# Designing a minibinder against a Celeribacter putative quinol monooxygenase

The target is a putative quinol monooxygenase from Celeribacter.

Target sequence: MYKFIITIDLQKDTRDMILARAPAAQKATREEPGCIAYDFYTCTDNPDRLVFVETWRDEAAHAEHMEYEHTKSFIAFHEQFHKSLTFETINIASPTD

Starting binder: HERAREALARSEREADEFLARLERAIESGEARELELTLRDADGDTMTVAVNLPASEPGSPAQRGIYFRVRRALRAWLRRVRRRIQ

Here is the predicted structure of the unmutated complex.
């Protein structure tokens, strides 16, 4: 399994526009065959911070996710408001594979 | 405006250097922590931090991170450039 944690600090007053698009992005992404989980979180004490937590079957599933139009469209929208971007990746080896 | 143009050119070079470092880290497969902070003439910043665990050299998922970082840096640089013009 492959887990991906993205922490984004946003320009002031842009969060709600991004959150308005989040349900559609989650629905489309969760329908991808390689998606195990795809969740967005807000920070309780920083209204300009979003955390994306993604879980994929493997690295190839995440690479395929990046090729979907719904992924490209959502990233193209929210990337224009970033002030900070942190990527953390966790590769979880399966005991049976 | 000249100070702003100099700051933008510096940020473009720093972004390119960071992307080259990130690409080399991905191709090596070694664990790396990389960070970049860009700053424009008005003090506005863009920070990117990437934590790469050890992986197969040239991991497809890590290449996906490379493209997301590149997009984010280029979007910020475009915003800075528009403010100068």

All structures and effects on binding described here are computed, and none has been tested experimentally.

## The binder's second strand and second helix

The first trial changes binder Val50 to Phe, Ser59 to Lys and Val69 to Met, and scores level with the parent (the best design so far, here the starting one). Phe50 and Met69 both keep touching target Phe87, and Phe50 adds a backbone hydrogen bond to it. Lys59 gives up the serine's hydrogen bond to target Glu59. Gains and losses may be canceling.

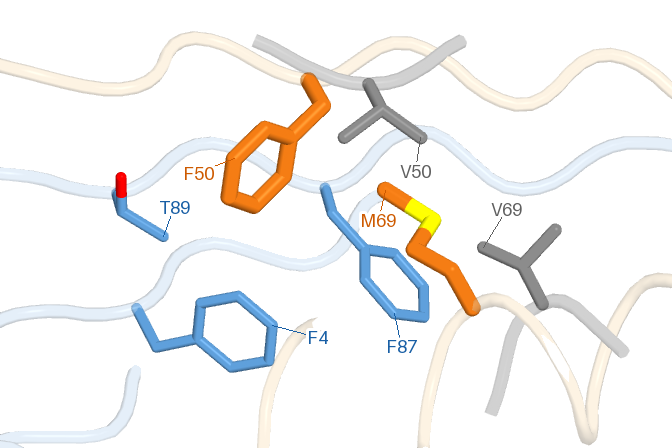
Val50 to Phe and Val69 to Met near target Phe4, Phe87 and Thr89, with old side chains gray, new ones orange and target residues blue. Each close-up shows one of several predicted models, with close polar atoms joined by dashes; the text follows the consensus of the predictions, so the two can differ.

Changing binder Ala61 to Leu is predicted to be harmless but no help. Alanine touches target Tyr2 and Glu59, and the longer leucine also reaches target Phe4. That extra nonpolar contact may be offset by the loss of a hydrogen bond between binder Asn51 and target Thr89.

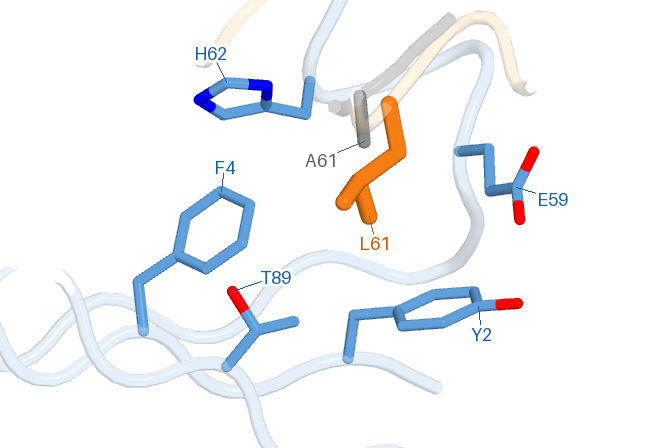
Ala61 to Leu among target Tyr2, Phe4, Glu59, His62 and Thr89.

The next trial combines binder Ala49 to Pro, Ala75 to Ser and Trp76 to Tyr, and ranks far lower than the parent. The model no longer places the binder reliably. In the parent, Ala49 makes backbone hydrogen bonds with target Leu85 and Phe87, pairing the two proteins' strands, while Ala75 touches target Glu79 and Trp76 only grazes target His82. Proline has no backbone NH to donate and fits poorly within a strand, so it is the likeliest culprit, though it is not tested alone.

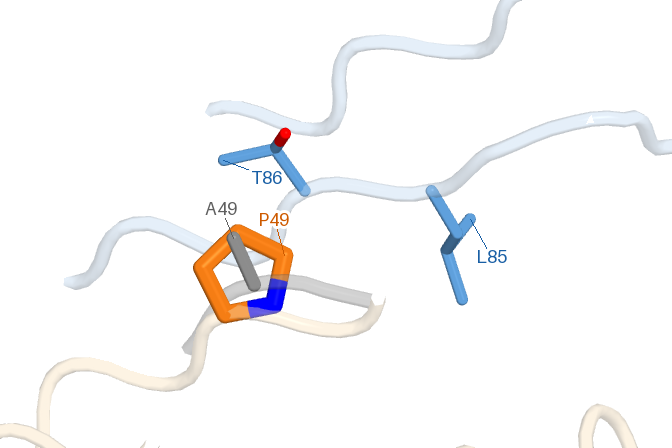
Ala49 to Pro beside target Leu85 and Thr86.

Together, binder Thr45 to Gln, Asn51 to Leu and Val69 to Tyr are computed to be unfavorable. This variant's position on the target is also uncertain. In the parent, Thr45 just brushes target Lys83, Asn51 hydrogen-bonds with target Phe87 and Thr89, and Val69 rests against target Phe87. Losing the asparagine's polar side chain or crowding that ring with a tyrosine could each hurt.

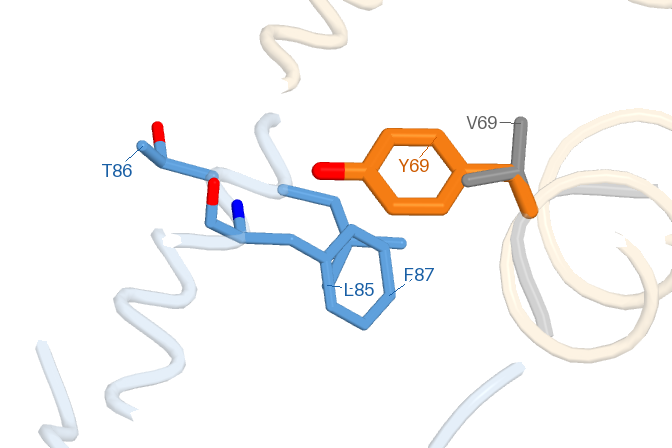
Val69 to Tyr near target Leu85, Thr86 and Phe87, with the variant overlaid on the parent's pose.

Binder Val50 to Ile ranks alongside the parent. Both side chains are nonpolar, beta-branched and suited to a strand. Both touch target Phe87, and the added carbon finds no new partner.

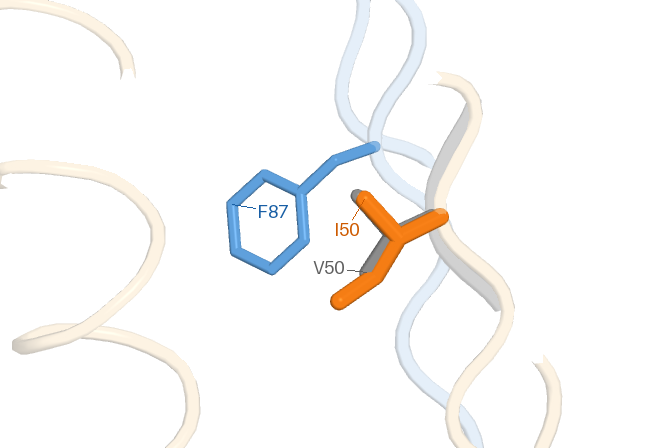
Val50 to Ile next to target Phe87.

## The target's surface from Glu79 to Leu85

Replacing binder Arg71 with His leaves the score about where it was. Arginine forms a salt bridge with target Glu79, whereas the shorter, mostly uncharged histidine leans on target Ile75. Either the bridge is worth little or the new contact makes up for it.

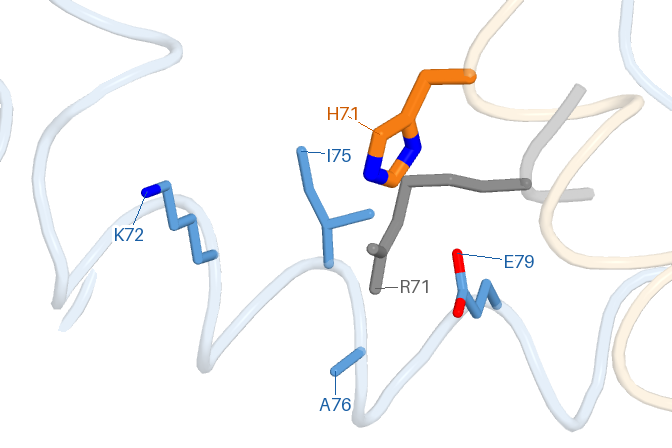
Arg71 to His near target Lys72, Ile75, Ala76 and Glu79.

Binder Thr47 to Lys is computed to be neutral. The backbone hydrogen bond with target Leu85 stays, and another forms with target Lys83. These bonds use main-chain atoms, which may be why the side chain matters little.

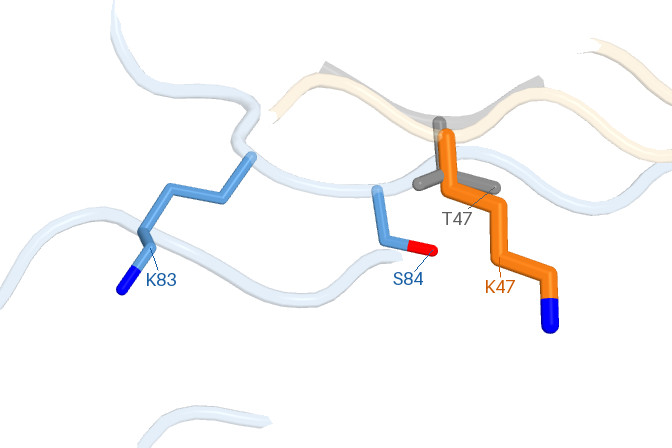
Thr47 to Lys beside target Lys83 and Ser84.

A trial with binder Ala49 to Gln, Arg68 to Trp and Arg71 to Glu scores about the same as the parent. Gln49 keeps the strand pairing and adds a hydrogen bond to target Thr86. Arg68 has a salt bridge to target Glu54 and touches target Met66 and Phe87, while Trp68 spreads over a largely nonpolar patch of target Ile6, Phe52, Ile75, His78, Leu85 and Phe87. Glu71, however, puts a negative charge near target Glu79. Better burial may be balanced by poorer electrostatics.

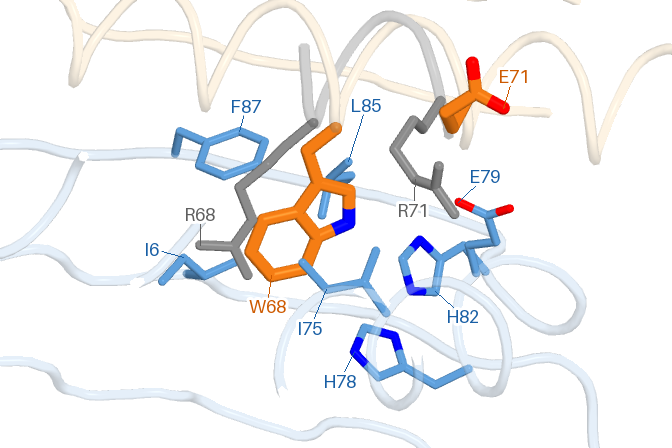
Arg68 to Trp and Arg71 to Glu among target Ile6, Ile75, His78, Glu79, His82, Leu85 and Phe87.

With binder Met46 changed to Phe, the design scores far above the parent. Methionine touches target Leu85, and the phenyl ring keeps that contact while reaching target His82. A flat, rigid side chain plausibly covers this surface better than a flexible one.

The rest of the interface shifts too. Binder Val48 meets target Phe87, binder Arg68 meets target His62, and binder Asn51 trades a hydrogen bond with target Thr89 for one with target Glu88. Binder Ser59 and Ala61 lose touch with target Glu59. The Phe46 design becomes the parent.

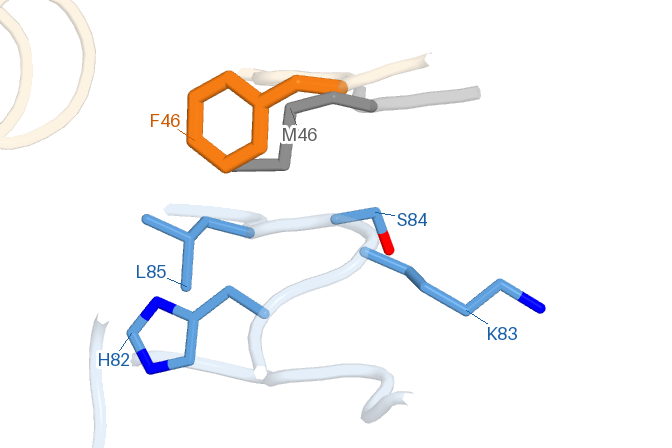
Met46 to Phe against target His82, Lys83, Ser84 and Leu85.

Binder Arg79 to Ile ranks neither higher nor lower than this parent. Isoleucine still touches target Gln80 but cannot make the arginine's hydrogen bond to the backbone of target Glu79. Elsewhere, binder Phe46 gains contact with target Lys83, and binder Asn51 loses its bond to target Glu88.

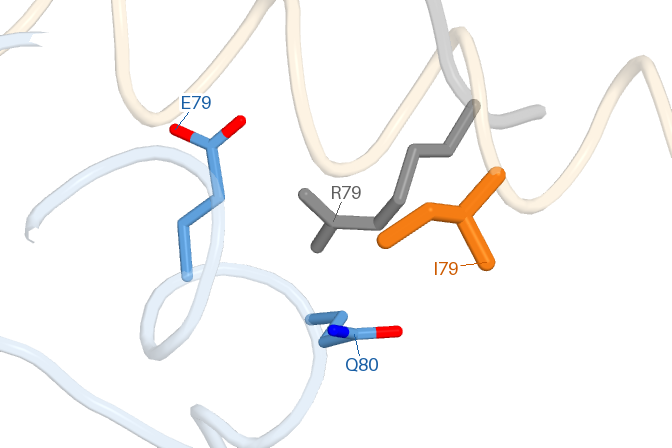
Arg79 to Ile near target Glu79 and Gln80.

Changing the same Arg79 to Leu is likewise predicted to be harmless. Again the contact with target Gln80 survives and the hydrogen bond goes. The two trials suggest that this bond contributes little, and the parent keeps its arginine.

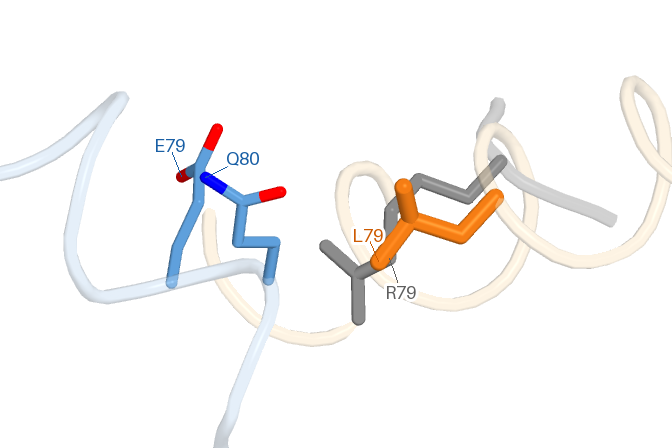
Arg79 to Leu near target Glu79 and Gln80.

## Around target Phe87 and Tyr2

Binder Val69 to Leu scores below the parent. Leucine keeps the valine's contact with target Phe87 and adds target Leu85, but binder Phe46 loses target Leu85 and binder Val48 loses target Phe87. Leucine may be displacing its neighbors. Methionine was tolerated here in an earlier combination, so shape or context probably matters more than size alone.

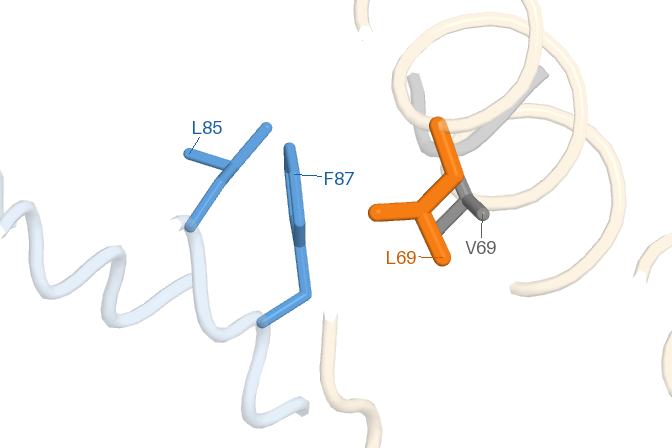
Val69 to Leu beside target Leu85 and Phe87.

For binder Arg68 to Met, the computed effect is close to nil. Methionine gives up the salt bridge to target Glu54, a hydrogen bond to target His62 and contact with target Met66. It still touches target His62 and Phe87 and adds target Phe4, while binder Asn51 loses its bond to target Glu88. This partly aromatic site seems not to need a positive charge.

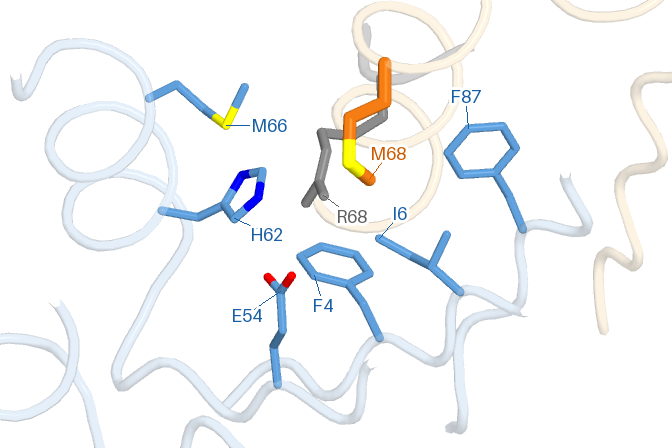
Arg68 to Met among target Phe4, Ile6, Glu54, His62, Met66 and Phe87.

The combination of binder Pro53 to Ala, Ala61 to Ser and Phe67 to Trp is predicted to be helpful. Pro53 merely touches target Thr89, whereas Ala53, with a free backbone NH, hydrogen-bonds to it. Ala61 touches only target Tyr2, but Ser61 hydrogen-bonds to target Tyr2 and His62 and also meets target Glu59. Neither residue at position 67 makes steady contact with the target.

Along the strand, binder Asn51 gains backbone pairing with target Thr89, and binder Val50 replaces Val48 against target Phe87. Binder Phe46 shifts from target Leu85 to Lys83, and binder Thr47 loses target Ser84. The new hydrogen bonds are a plausible explanation, but no single change can take the credit. All three carry forward.

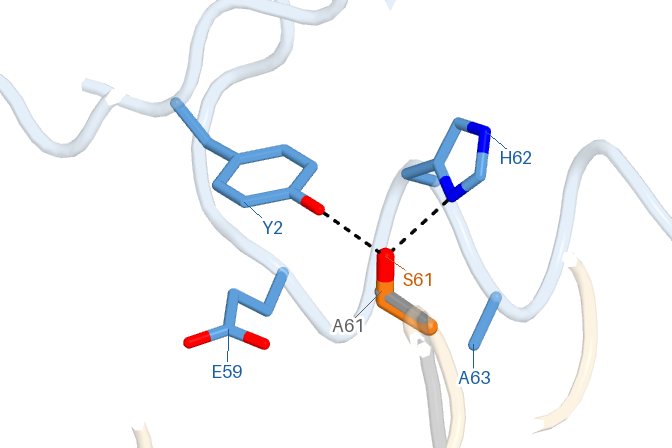
Ala61 to Ser near target Tyr2, Glu59, His62 and Ala63, with the old binder overlaid on the new pose.

Binder Arg68 to Gln then ranks higher and joins the parent. By now the arginine has no salt bridge and lies against target Met66, Ile75 and Phe87. Glutamine keeps only target Ile75 and Phe87, so added contact is not the reason. It may help to remove an unpaired charge from nonpolar surroundings. The neutral results with Trp and Met come from earlier parents, where the arginine still had a salt bridge to lose.

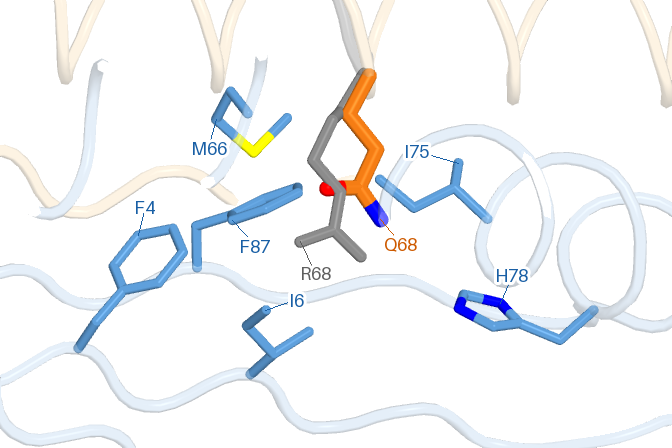
Arg68 to Gln among target Phe4, Ile6, Met66, Ile75, His78 and Phe87.

Changing binder Ala49 to His scores on a par with the parent. The backbone bonds with target Leu85 and Phe87 persist, as does contact with target Thr86. The position appears to tolerate larger side chains if the pairing survives.

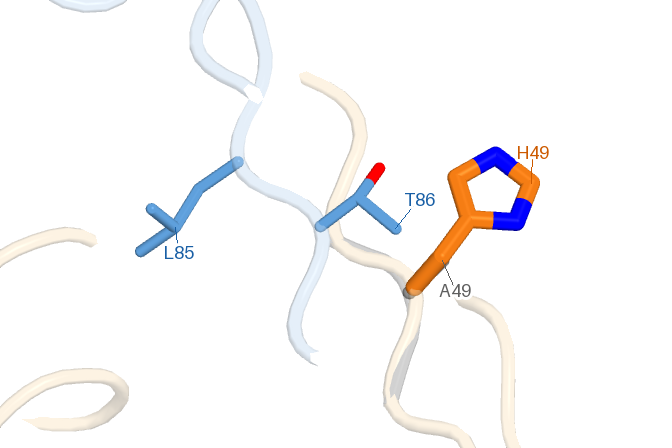
Ala49 to His beside target Leu85 and Thr86.

Binder Arg71 to Lys is computed to be unfavorable. Both residues touch target Glu79 and form a salt bridge with it, so the contacts do not explain the drop. Histidine lost that bridge at no cost in an earlier parent, which argues against a simple charge rule.

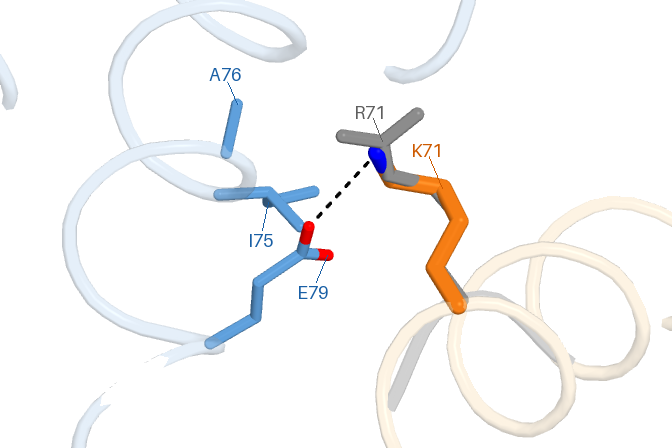
Arg71 to Lys near target Ile75, Ala76 and Glu79.

Binder Ile65 to Leu scores far below the parent. Both isomers touch target Phe4 and Phe87. Around them, binder Val50 loses target Phe87 while binder Val48 gains it, and binder Gln68 picks up target Met66. Moving the side chain's branch point may spoil a close fit against the rings, although these small shifts hardly account for so large a fall.

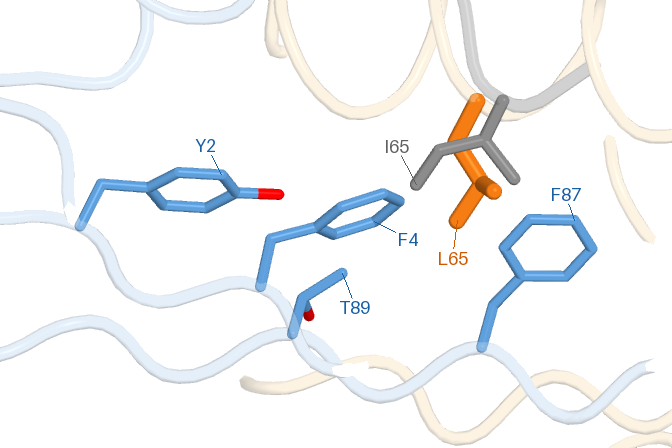
Ile65 to Leu among target Tyr2, Phe4, Phe87 and Thr89.

## The whole interface

The best design carries Met46 to Phe, Pro53 to Ala, Ala61 to Ser, Phe67 to Trp and Arg68 to Gln. It ranks far higher than the starting binder, and its interface is predicted with confidence.

Final binder: HERAREALARSEREADEFLARLERAIESGEARELELTLRDADGDTFTVAVNLAASEPGSPSQRGIYWQVRRALRAWLRRVRRRIQ

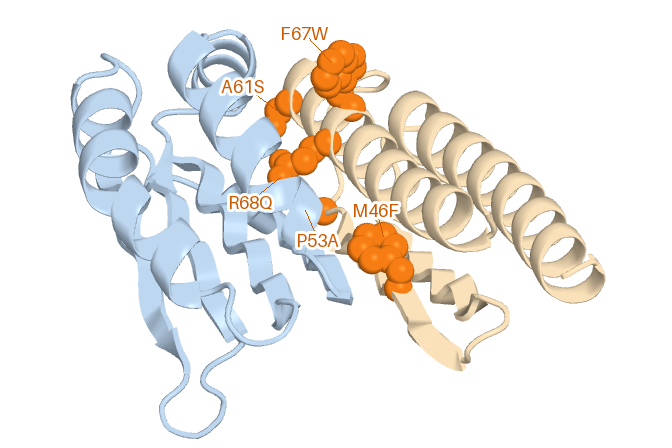
The final complex, with the target pale blue, the binder pale orange and side chains that differ from the start shown as orange spheres.

The predictions favor a binder strand that pairs with the target from Lys83 to Thr89 through the backbones of binder residues 47, 49 and 51. The following loop continues the hydrogen bonding to target Thr89 and Asn91. Side chains at binder positions 47 and 49 can vary, but proline within the pairing is best avoided.

Beside that strand, the models favor an aromatic ring at binder position 46, near target His82 and Lys83. They also favor nonpolar residues around target Phe4 and Phe87: Ile at binder position 65, Val at 69, and Val or Ile at 50. Leucine is predicted to be harmful at 69 and very harmful at 65, however conservative it looks.

Among the polar binder positions, the predictions prefer uncharged Gln at 68 once arginine has no acidic partner, and Arg over Lys at 71. A small hydrogen-bonding residue at 61 suits target Tyr2 and His62 in the models, though its benefit is seen only in combination. Binder position 79 accepts either charged or aliphatic side chains.